# Side-chain substitutions in a minibinder against a RelE/ParE family toxin

The target is a type II toxin-antitoxin system RelE/ParE family toxin from a Chloroflexota bacterium.

Target sequence: MSYHVEVTPPARKEIETLPGYVRAQARQLIGDLRLDPKPPRAVKLRDKPDIYRIWLATRWRIAYKVDEEAKQVLILRVRLKERIDY

Starting minibinder sequence: GDEDDFDPDGYESEEESRFFRVMLRYERRYGEEEMSFYAQNLMYAIFSGSRRSVIREYIRMRRRFGMRERDRELFRAIMDLKREVEEERRQ

Computed backbone of the complex, before any changes:
């Protein structure tokens, strides 16, 4: 059984601005979520129902929501890590 | 909330943040694209693999880039994160 993955307009726009190698990794990662939306390296956000985040490359994170009833994954944001101490 | 509720720093442990900073230094030294794949491989081993598989990935990375320096900061960051993941699963 696989999940339907949908990308929100904000996340789609963010993906378009990624460096090419990061965008390729994003496509692979998002595709993998169809088969396993809660891989071990995904971290559930404790303050939000069913929202997870996962590393993308080194500098980015993907936030997404899992709807178990609908078998749906909704990609919410693809963002650079905010800390600027690098 | 909206995008402001997603604060990567607010949901990362100290061990995860240290690993991130060390990997960024390695990206600057050895190249961003290839090093990003090693970061993903290490994260997979840390969260899903054995300690042996984590060490194997660390050694593979060092061999790939010809690193002869004993980088105890990188190794410690990796192993501390692995330990944190293992402890969190037990609870």
């Amino acid at each position: 059984m696989s999940y339907h993955v949908e990308v929100t307009p904000p996340a789609r726009k963010e993906i378009e601005t990624l460096p090419g190698y990061v965008r390729a990794q994003a496509r692979q990662l998002i595709g993998d979520l169809r088969l396993d939306p809660k891989p071990p390296r995904a971290v559930k956000l404790r303050d939000k129902p069913d929202i997870y985040r996962i590393w993308l490359a080194t500098r980015w994170r993907i936030a997404y929501k899992v709807d178990e009833e609908a078998k749906q994954v909704l990609i919410l944001r693809v963002r650079l890590k905010e800390r600027i101490d690098y | 909330g909206d995008e402001d509720d997603f604060d990567p720093d607010g949901y990362e442990s100290e061990e995860e943040s240290r690993f991130f900073r060390v990997m960024l230094r390695y990206e600057r030294r050895y190249g961003e694209e290839e090093m990003s794949f090693y970061a993903q491989n290490l994260m997979y081993a840390i969260f899903s693999g054995s300690r042996r598989s984590v060490i194997r990935e660390y050694i593979r990375m060092r061999r790939r880039f010809g690193m002869r320096e004993r980088d105890r900061e990188l190794f410690r960051a990796i192993m501390d994160l692995k330990r944190e993941v293992e402890e969190e699963r037990r609870q």

Every structure and outcome described here was computed, and none was measured in an assay.

## 1. E3->L

E3, in the binder's N-terminal loop, lay against target R77. Its replacement was predicted to be helpful, and the variant became the baseline. L3 contacted target K48, I51 and L76, and its backbone formed a hydrogen bond with R77. The nonpolar side chains of I51 and L76 probably suited a branched hydrocarbon better than a carboxylate.

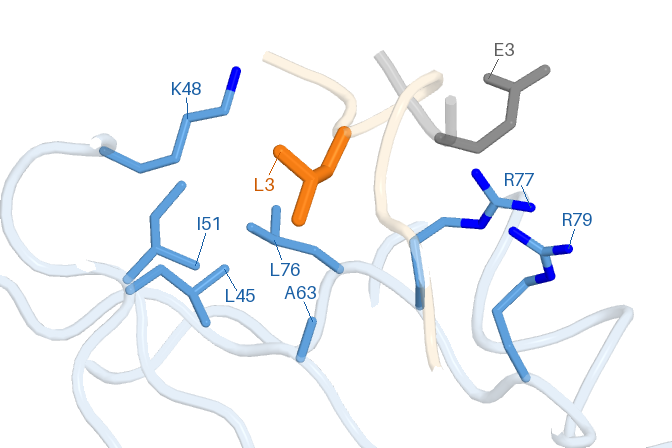
E3->L, with the old side chain in gray, the new one in orange and target residues, including K48, I51, L76 and R77, in blue. The close-ups each come from a single predicted structure, whose polar contacts are dashed; some don't hold up in repeat predictions, and the text doesn't count them.

## 2. S36->L

S36, in the binder's second helix, hydrogen-bonded to target Q25 and touched A57. Leucine here was predicted to be strongly deleterious. It reached target Y21, Q25 and A57 but could not supply the side-chain hydrogen bond, and neighboring binder F37 lost its contact with Q25. The site may need a small polar residue.

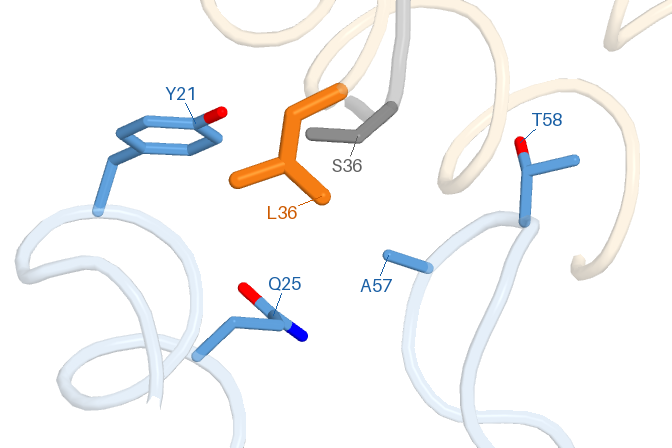
S36->L beside target Y21, Q25, A57 and T58.

## 3. S48->I

S48, also in the binder's second helix, only grazed target P40. The variant was predicted to bind worse. I48 rested more firmly against P40, but binder Q40 lost its contact and hydrogen bond with target A57, touching Q25 instead. The added bulk may have nudged the helix out of position.

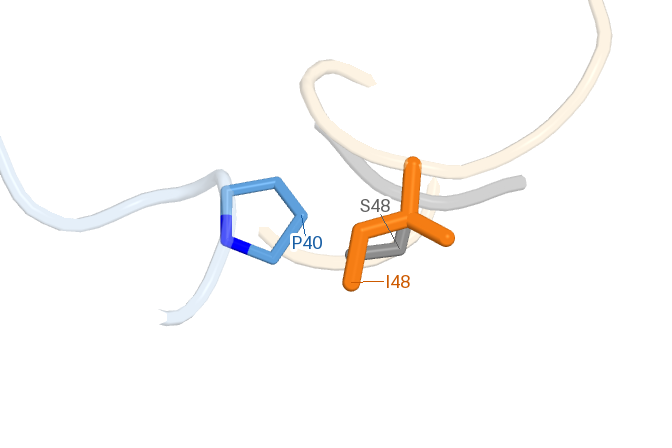
S48->I next to target P40.

## 4. L3->E/Y11->D/E27->I

Binder L3 occupied the patch around target I51 and L76. Y11, later in the loop, touched target L45 and hydrogen-bonded to D47 and, through its backbone, R53. E27, in the first helix, formed a hydrogen bond with target T58 and a salt bridge with R59.

The combination was predicted to be very harmful. E3 retained only the L76 contact, and I27 touched T58 without either polar bond, while D11 gained a salt bridge with target R46. The losses at positions 3 and 27 were plausible causes, but the effects could not be separated.

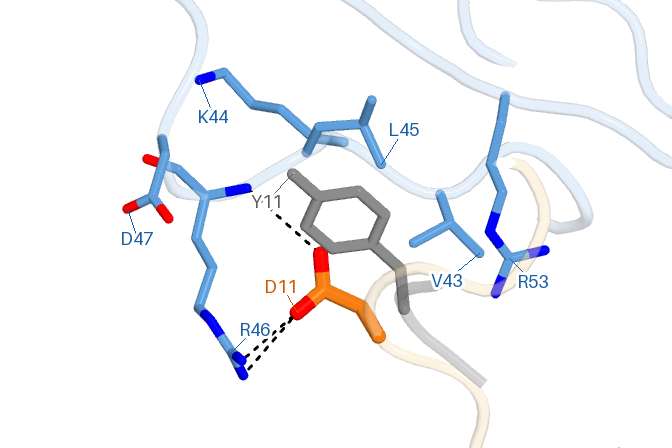
Y11->D among target L45, R46, D47 and R53.

## 5. E33->D

E33, in the binder's second helix, leaned against target Y21. Shortening it by one methylene group was predicted to be highly deleterious. D33 still touched Y21, although the distant binder residues F6 and P8 lost contacts with target R61 and K81, respectively. The local contacts did not explain so large an effect.

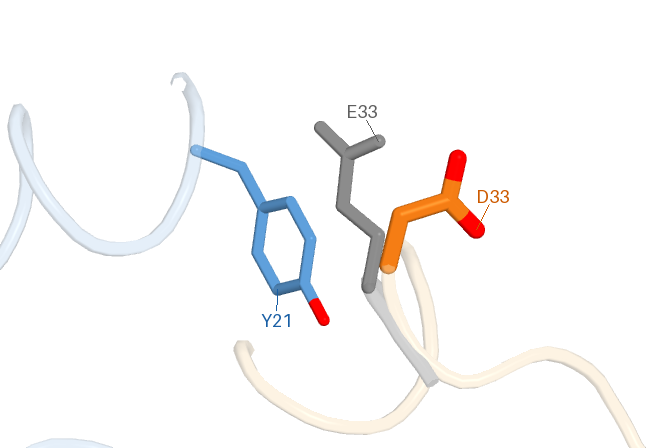
E33->D alongside target Y21.

## 6. D2->Y/Y11->D/R89->K

Binder D2 had no consistent partner on the target, Y11 lay by target L45, D47 and R53, and R89, in the fourth helix, just brushed target P40. This variant was predicted to bind better, and all three substitutions entered the baseline.

Y2 spread across target T8, P9, P10 and L76, a surface whose proline rings suit an aromatic partner. D11 kept the L45 contact and the backbone bond to R53, trading D47 for a salt bridge with R46. Binder D4 also paired with target R77, while K89 made no lasting contact. Either the new packing or the new charge pairs could have produced the gain.

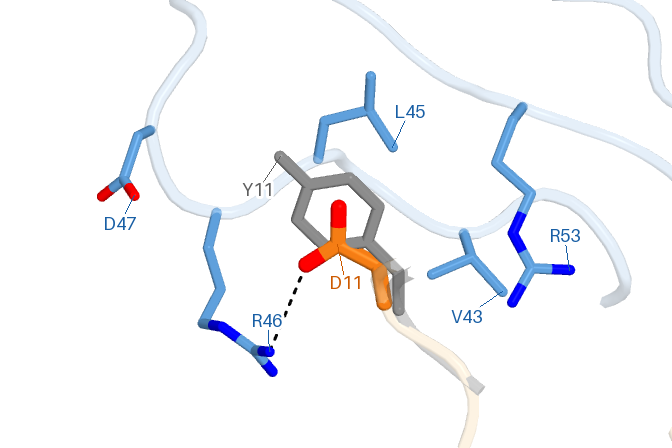
Y11->D with target V43, L45, R46, D47 and R53.

## 7. F6->D/P8->Q/F47->I

Binder F6 nestled among target L45, R53, R61, A63, R77 and R79, and P8 lay against R61, R79, L80 and K81. F47, in the second helix, covered target P40 and R41.

A far worse binder was predicted. D6 and I47 had no stable contacts, Q8 touched only target E82, and the salt bridges of binder D4 and D5 disappeared. Despite the surrounding arginines, aspartate found no partner at position 6, suggesting that the site valued a ring over a charge, though the other substitutions may have contributed.

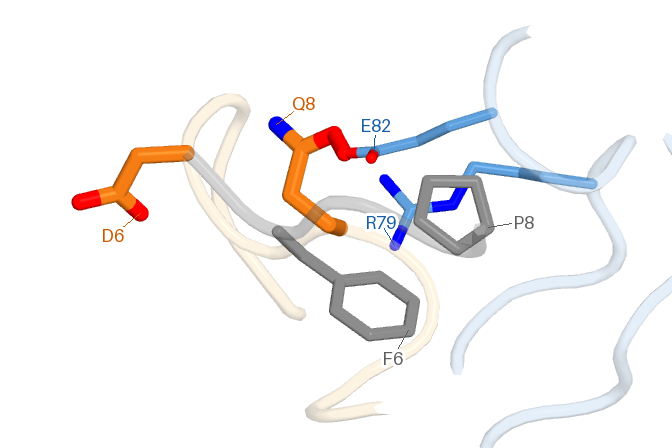
P8->Q and F6->D near target R79 and E82, with the old binder overlaid on the new pose.

## 8. E27->D

In the baseline, binder E27 touched and hydrogen-bonded to target T58. Although it preserved the charge, the substitution was predicted to be severely harmful. D27 no longer engaged the target, the binder shifted, and its L24 lost contact with target R59 and I84. The shorter side chain probably could not reach T58.

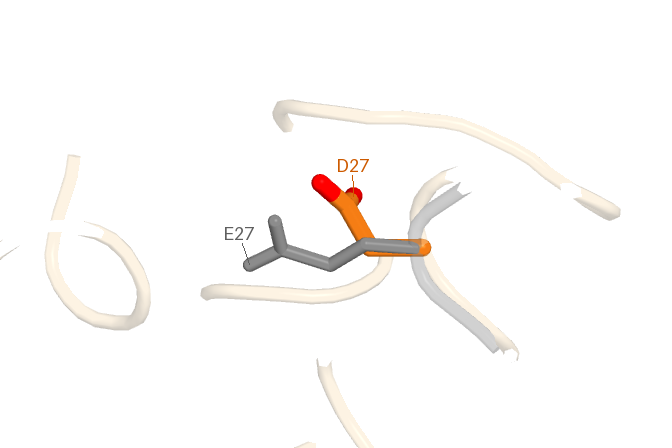
E27->D, with the old binder overlaid on the new pose and no target residue near enough to be drawn.

## 9. E16->D/R28->E/E33->F

In the binder's first helix, E16 formed a salt bridge with target R53 and a hydrogen bond with W55, and R28 paired with target D85. Binder E33 touched target Y21.

Together the substitutions were predicted to be strongly deleterious. D16 held R53 but lost W55, E28 lost the salt bridge, and F33 stayed against Y21 while adding a backbone bond to target Q25. Binder S36 and F37 both let go of Q25. Shorter reach and charge reversal were reasonable explanations, but neither was tested alone.

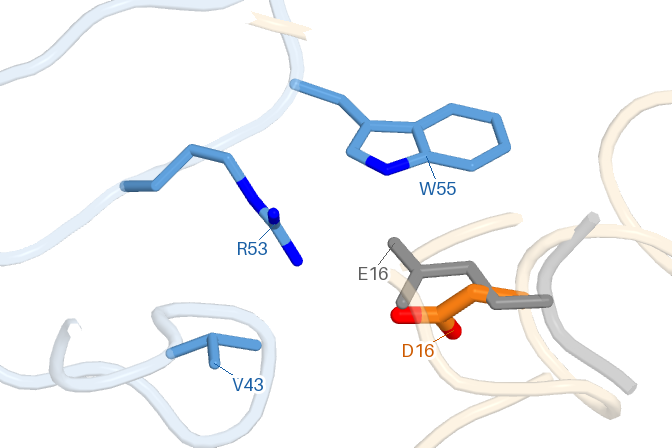
E16->D facing target V43, R53 and W55.

## 10. Y2->R/E12->N/E33->M

Binder Y2 covered target T8, P9, P10 and L76, loop residue E12 formed salt bridges with target R61 and K81, and E33 met target Y21. The variant was predicted to bind much worse. R2 left the proline surface and lay near the like-charged target K48, N12 had only a hydrogen bond to target R53, and M33 scarcely reached Y21. Lost packing and poorer charge matching may both have mattered.

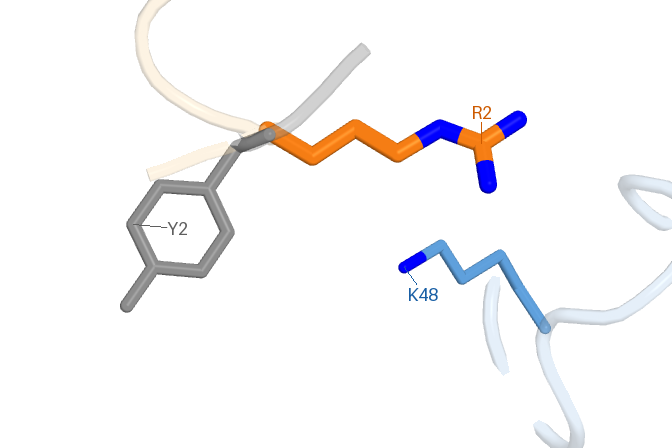
Y2->R near target K48, with the old binder overlaid on the new pose.

## 11. L3->F/E33->K/F47->L

Binder L3 sat against target K48, I51 and L76, E33 against Y21, and F47 against P40 and R41. This set was predicted to be very harmful. F3 made no persistent contact, K33 remained on Y21, and L47 exchanged P40 for target W55 while keeping R41. The patch at position 3 may not accommodate an aromatic ring, although any of the three changes could have been responsible.

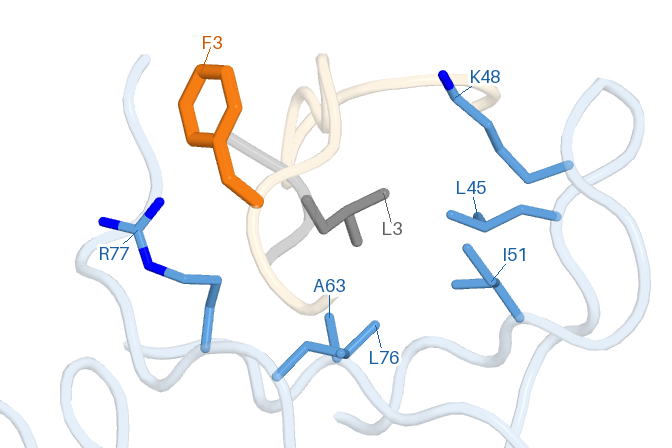
L3->F by target K48, I51, L76 and R77.

## 12. L3->E

Besides its contacts with target K48, I51 and L76, binder L3 made a backbone hydrogen bond to R77. Restoring the original glutamate was predicted to be harmful. E3 kept that bond and lay against R77, but abandoned the nonpolar patch, and binder Y2 came away from target T8, P9 and P10. Leucine thus appeared to help position its neighbor as well as make its own contacts.

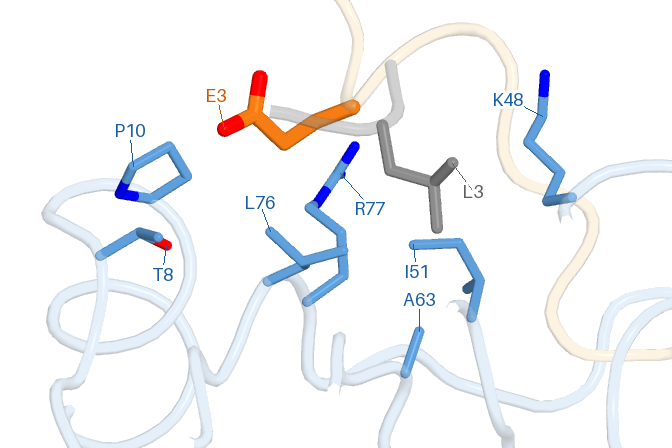
L3->E amid target T8, P10, K48, I51, L76 and R77.

## 13. Y2->F/E16->F/F19->L

Binder Y2 lay over the surface around target P9 and P10, E16 bonded to target R53 and W55, and F19, in the first helix, also touched W55. The changes were predicted to be highly deleterious. The variant could not be placed reliably on the target, so no new contacts could be assigned. Altering two partners of W55 at once was a possible cause.

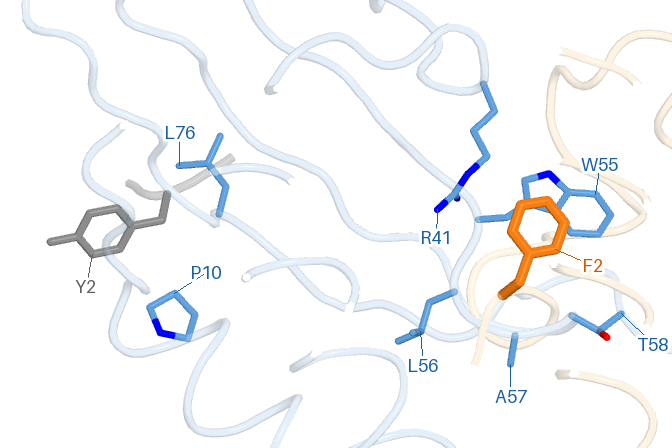
Y2->F, with the variant overlaid on the earlier design's pose and target residues including P10, W55 and L76 drawn.

## 14. F6->A

Binder F6 filled the site formed by target L45, A63 and the surrounding arginines, with a backbone hydrogen bond to R79. Much worse binding was predicted for alanine. A6 touched only target L76, while binder Y2 lost target P9 and L3 lost K48 and I51. This single substitution suggested that the ring anchored the loop, probably through nonpolar burial and contact with the arginine side chains.

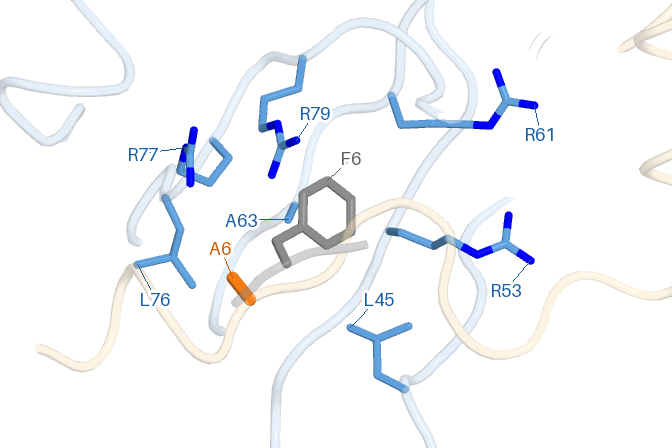
F6->A within the site lined by target L45, R53, R61, A63, R77 and R79.

## 15. E12->M

Binder E12 paired with the positive charges of target R61 and K81. Methionine was predicted to be very harmful. M12 made only glancing contact with target R53 and R61, and both salt bridges were gone. As asparagine had also lost them, this basic cluster seemed to require a negative charge, which neither similar length nor polarity could replace.

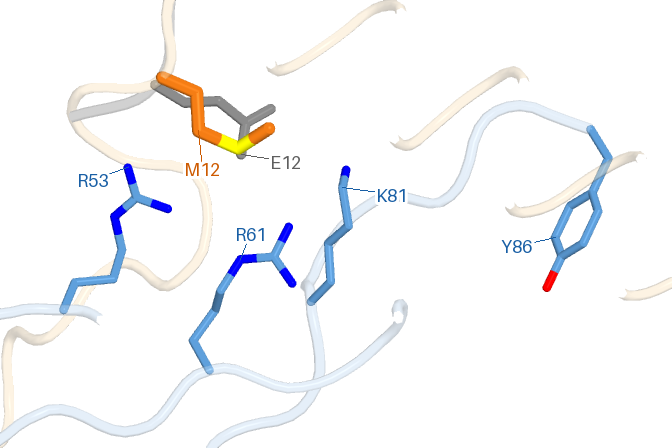
E12->M near target R53, R61 and K81.

## 16. E27->S

Binder E27 reached from the first helix to hydrogen-bond with target T58. The serine variant was predicted to bind far worse, and its placement was too uncertain for contacts to be read. Serine can form hydrogen bonds but, like aspartate, was probably too short. Isoleucine had reached T58 without bonding, so the position appeared to need both length and a polar tip.

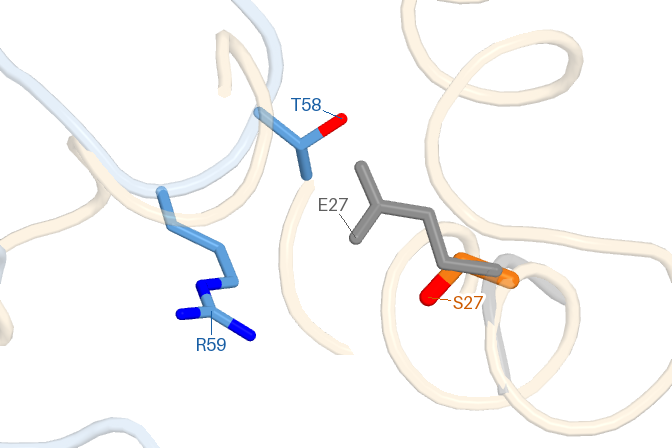
E27->S by target T58 and R59, with the variant overlaid on the earlier design's pose.

## 17. Y2->D/F20->Y/S36->A

Binder Y2 rested on target T8, P9, P10 and L76. F20, in the first helix, contacted target W55, T58, R59, K81 and I84, and S36 hydrogen-bonded to target Q25.

The combination was predicted to be strongly deleterious. D2 merely skimmed target K48, Y20 retained only T58 and K81, and A36 touched target Y21 but lost the Q25 bond. Each substitution gave up contacts, so none could be singled out.

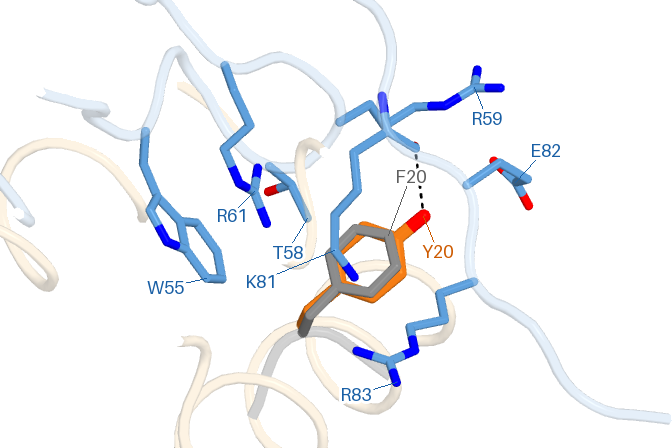
F20->Y among target W55, T58, R59, R61 and K81.

## The final design and the target's preferences

Variant 6 was the best design overall. It carried D2->Y/E3->L/Y11->D/R89->K and was predicted to bind far better than the starting minibinder, with a confidently modelled interface.

Final sequence: GYLDDFDPDGDESEEESRFFRVMLRYERRYGEEEMSFYAQNLMYAIFSGSRRSVIREYIRMRRRFGMRERDRELFRAIMDLKREVEEEKRQ

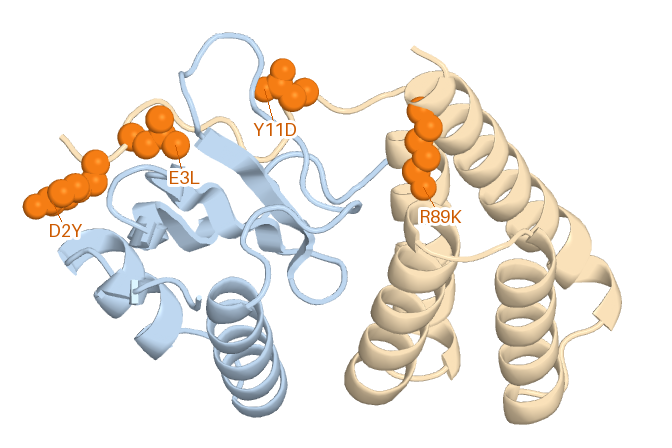
The final complex, with the target in pale blue, the binder in pale orange and side chains that differ from the start as orange spheres.

The predictions favored a binder loop held by nonpolar side chains and flanked by acids. Single substitutions supported leucine at position 3 against target I51 and L76, phenylalanine at 6 in the arginine-lined site, and glutamate at 12 between target R61 and K81. Tyrosine at 2, over the target's prolines, and aspartate at 11, beside target R46, were favored only as part of a combination.

Along the binder's helices, the predictions favored a full-length glutamate at 27 for target T58 and serine at 36 for target Q25. Glutamate was also preferred at 33, for reasons the contacts left unclear. Binder E16, F19 and F20 around target W55, R28 opposite target D85, P8 in the loop and F47 over target P40 and R41 all contributed contacts, but were changed only in groups.

The predictions argued against shortening the glutamates at binder positions 27 and 33, removing the charge at 12 or the ring at 6, and placing bulky aliphatic residues at 36 or 48. Added contact was not enough in itself: each side chain appeared to need the right reach and chemistry without displacing its neighbors.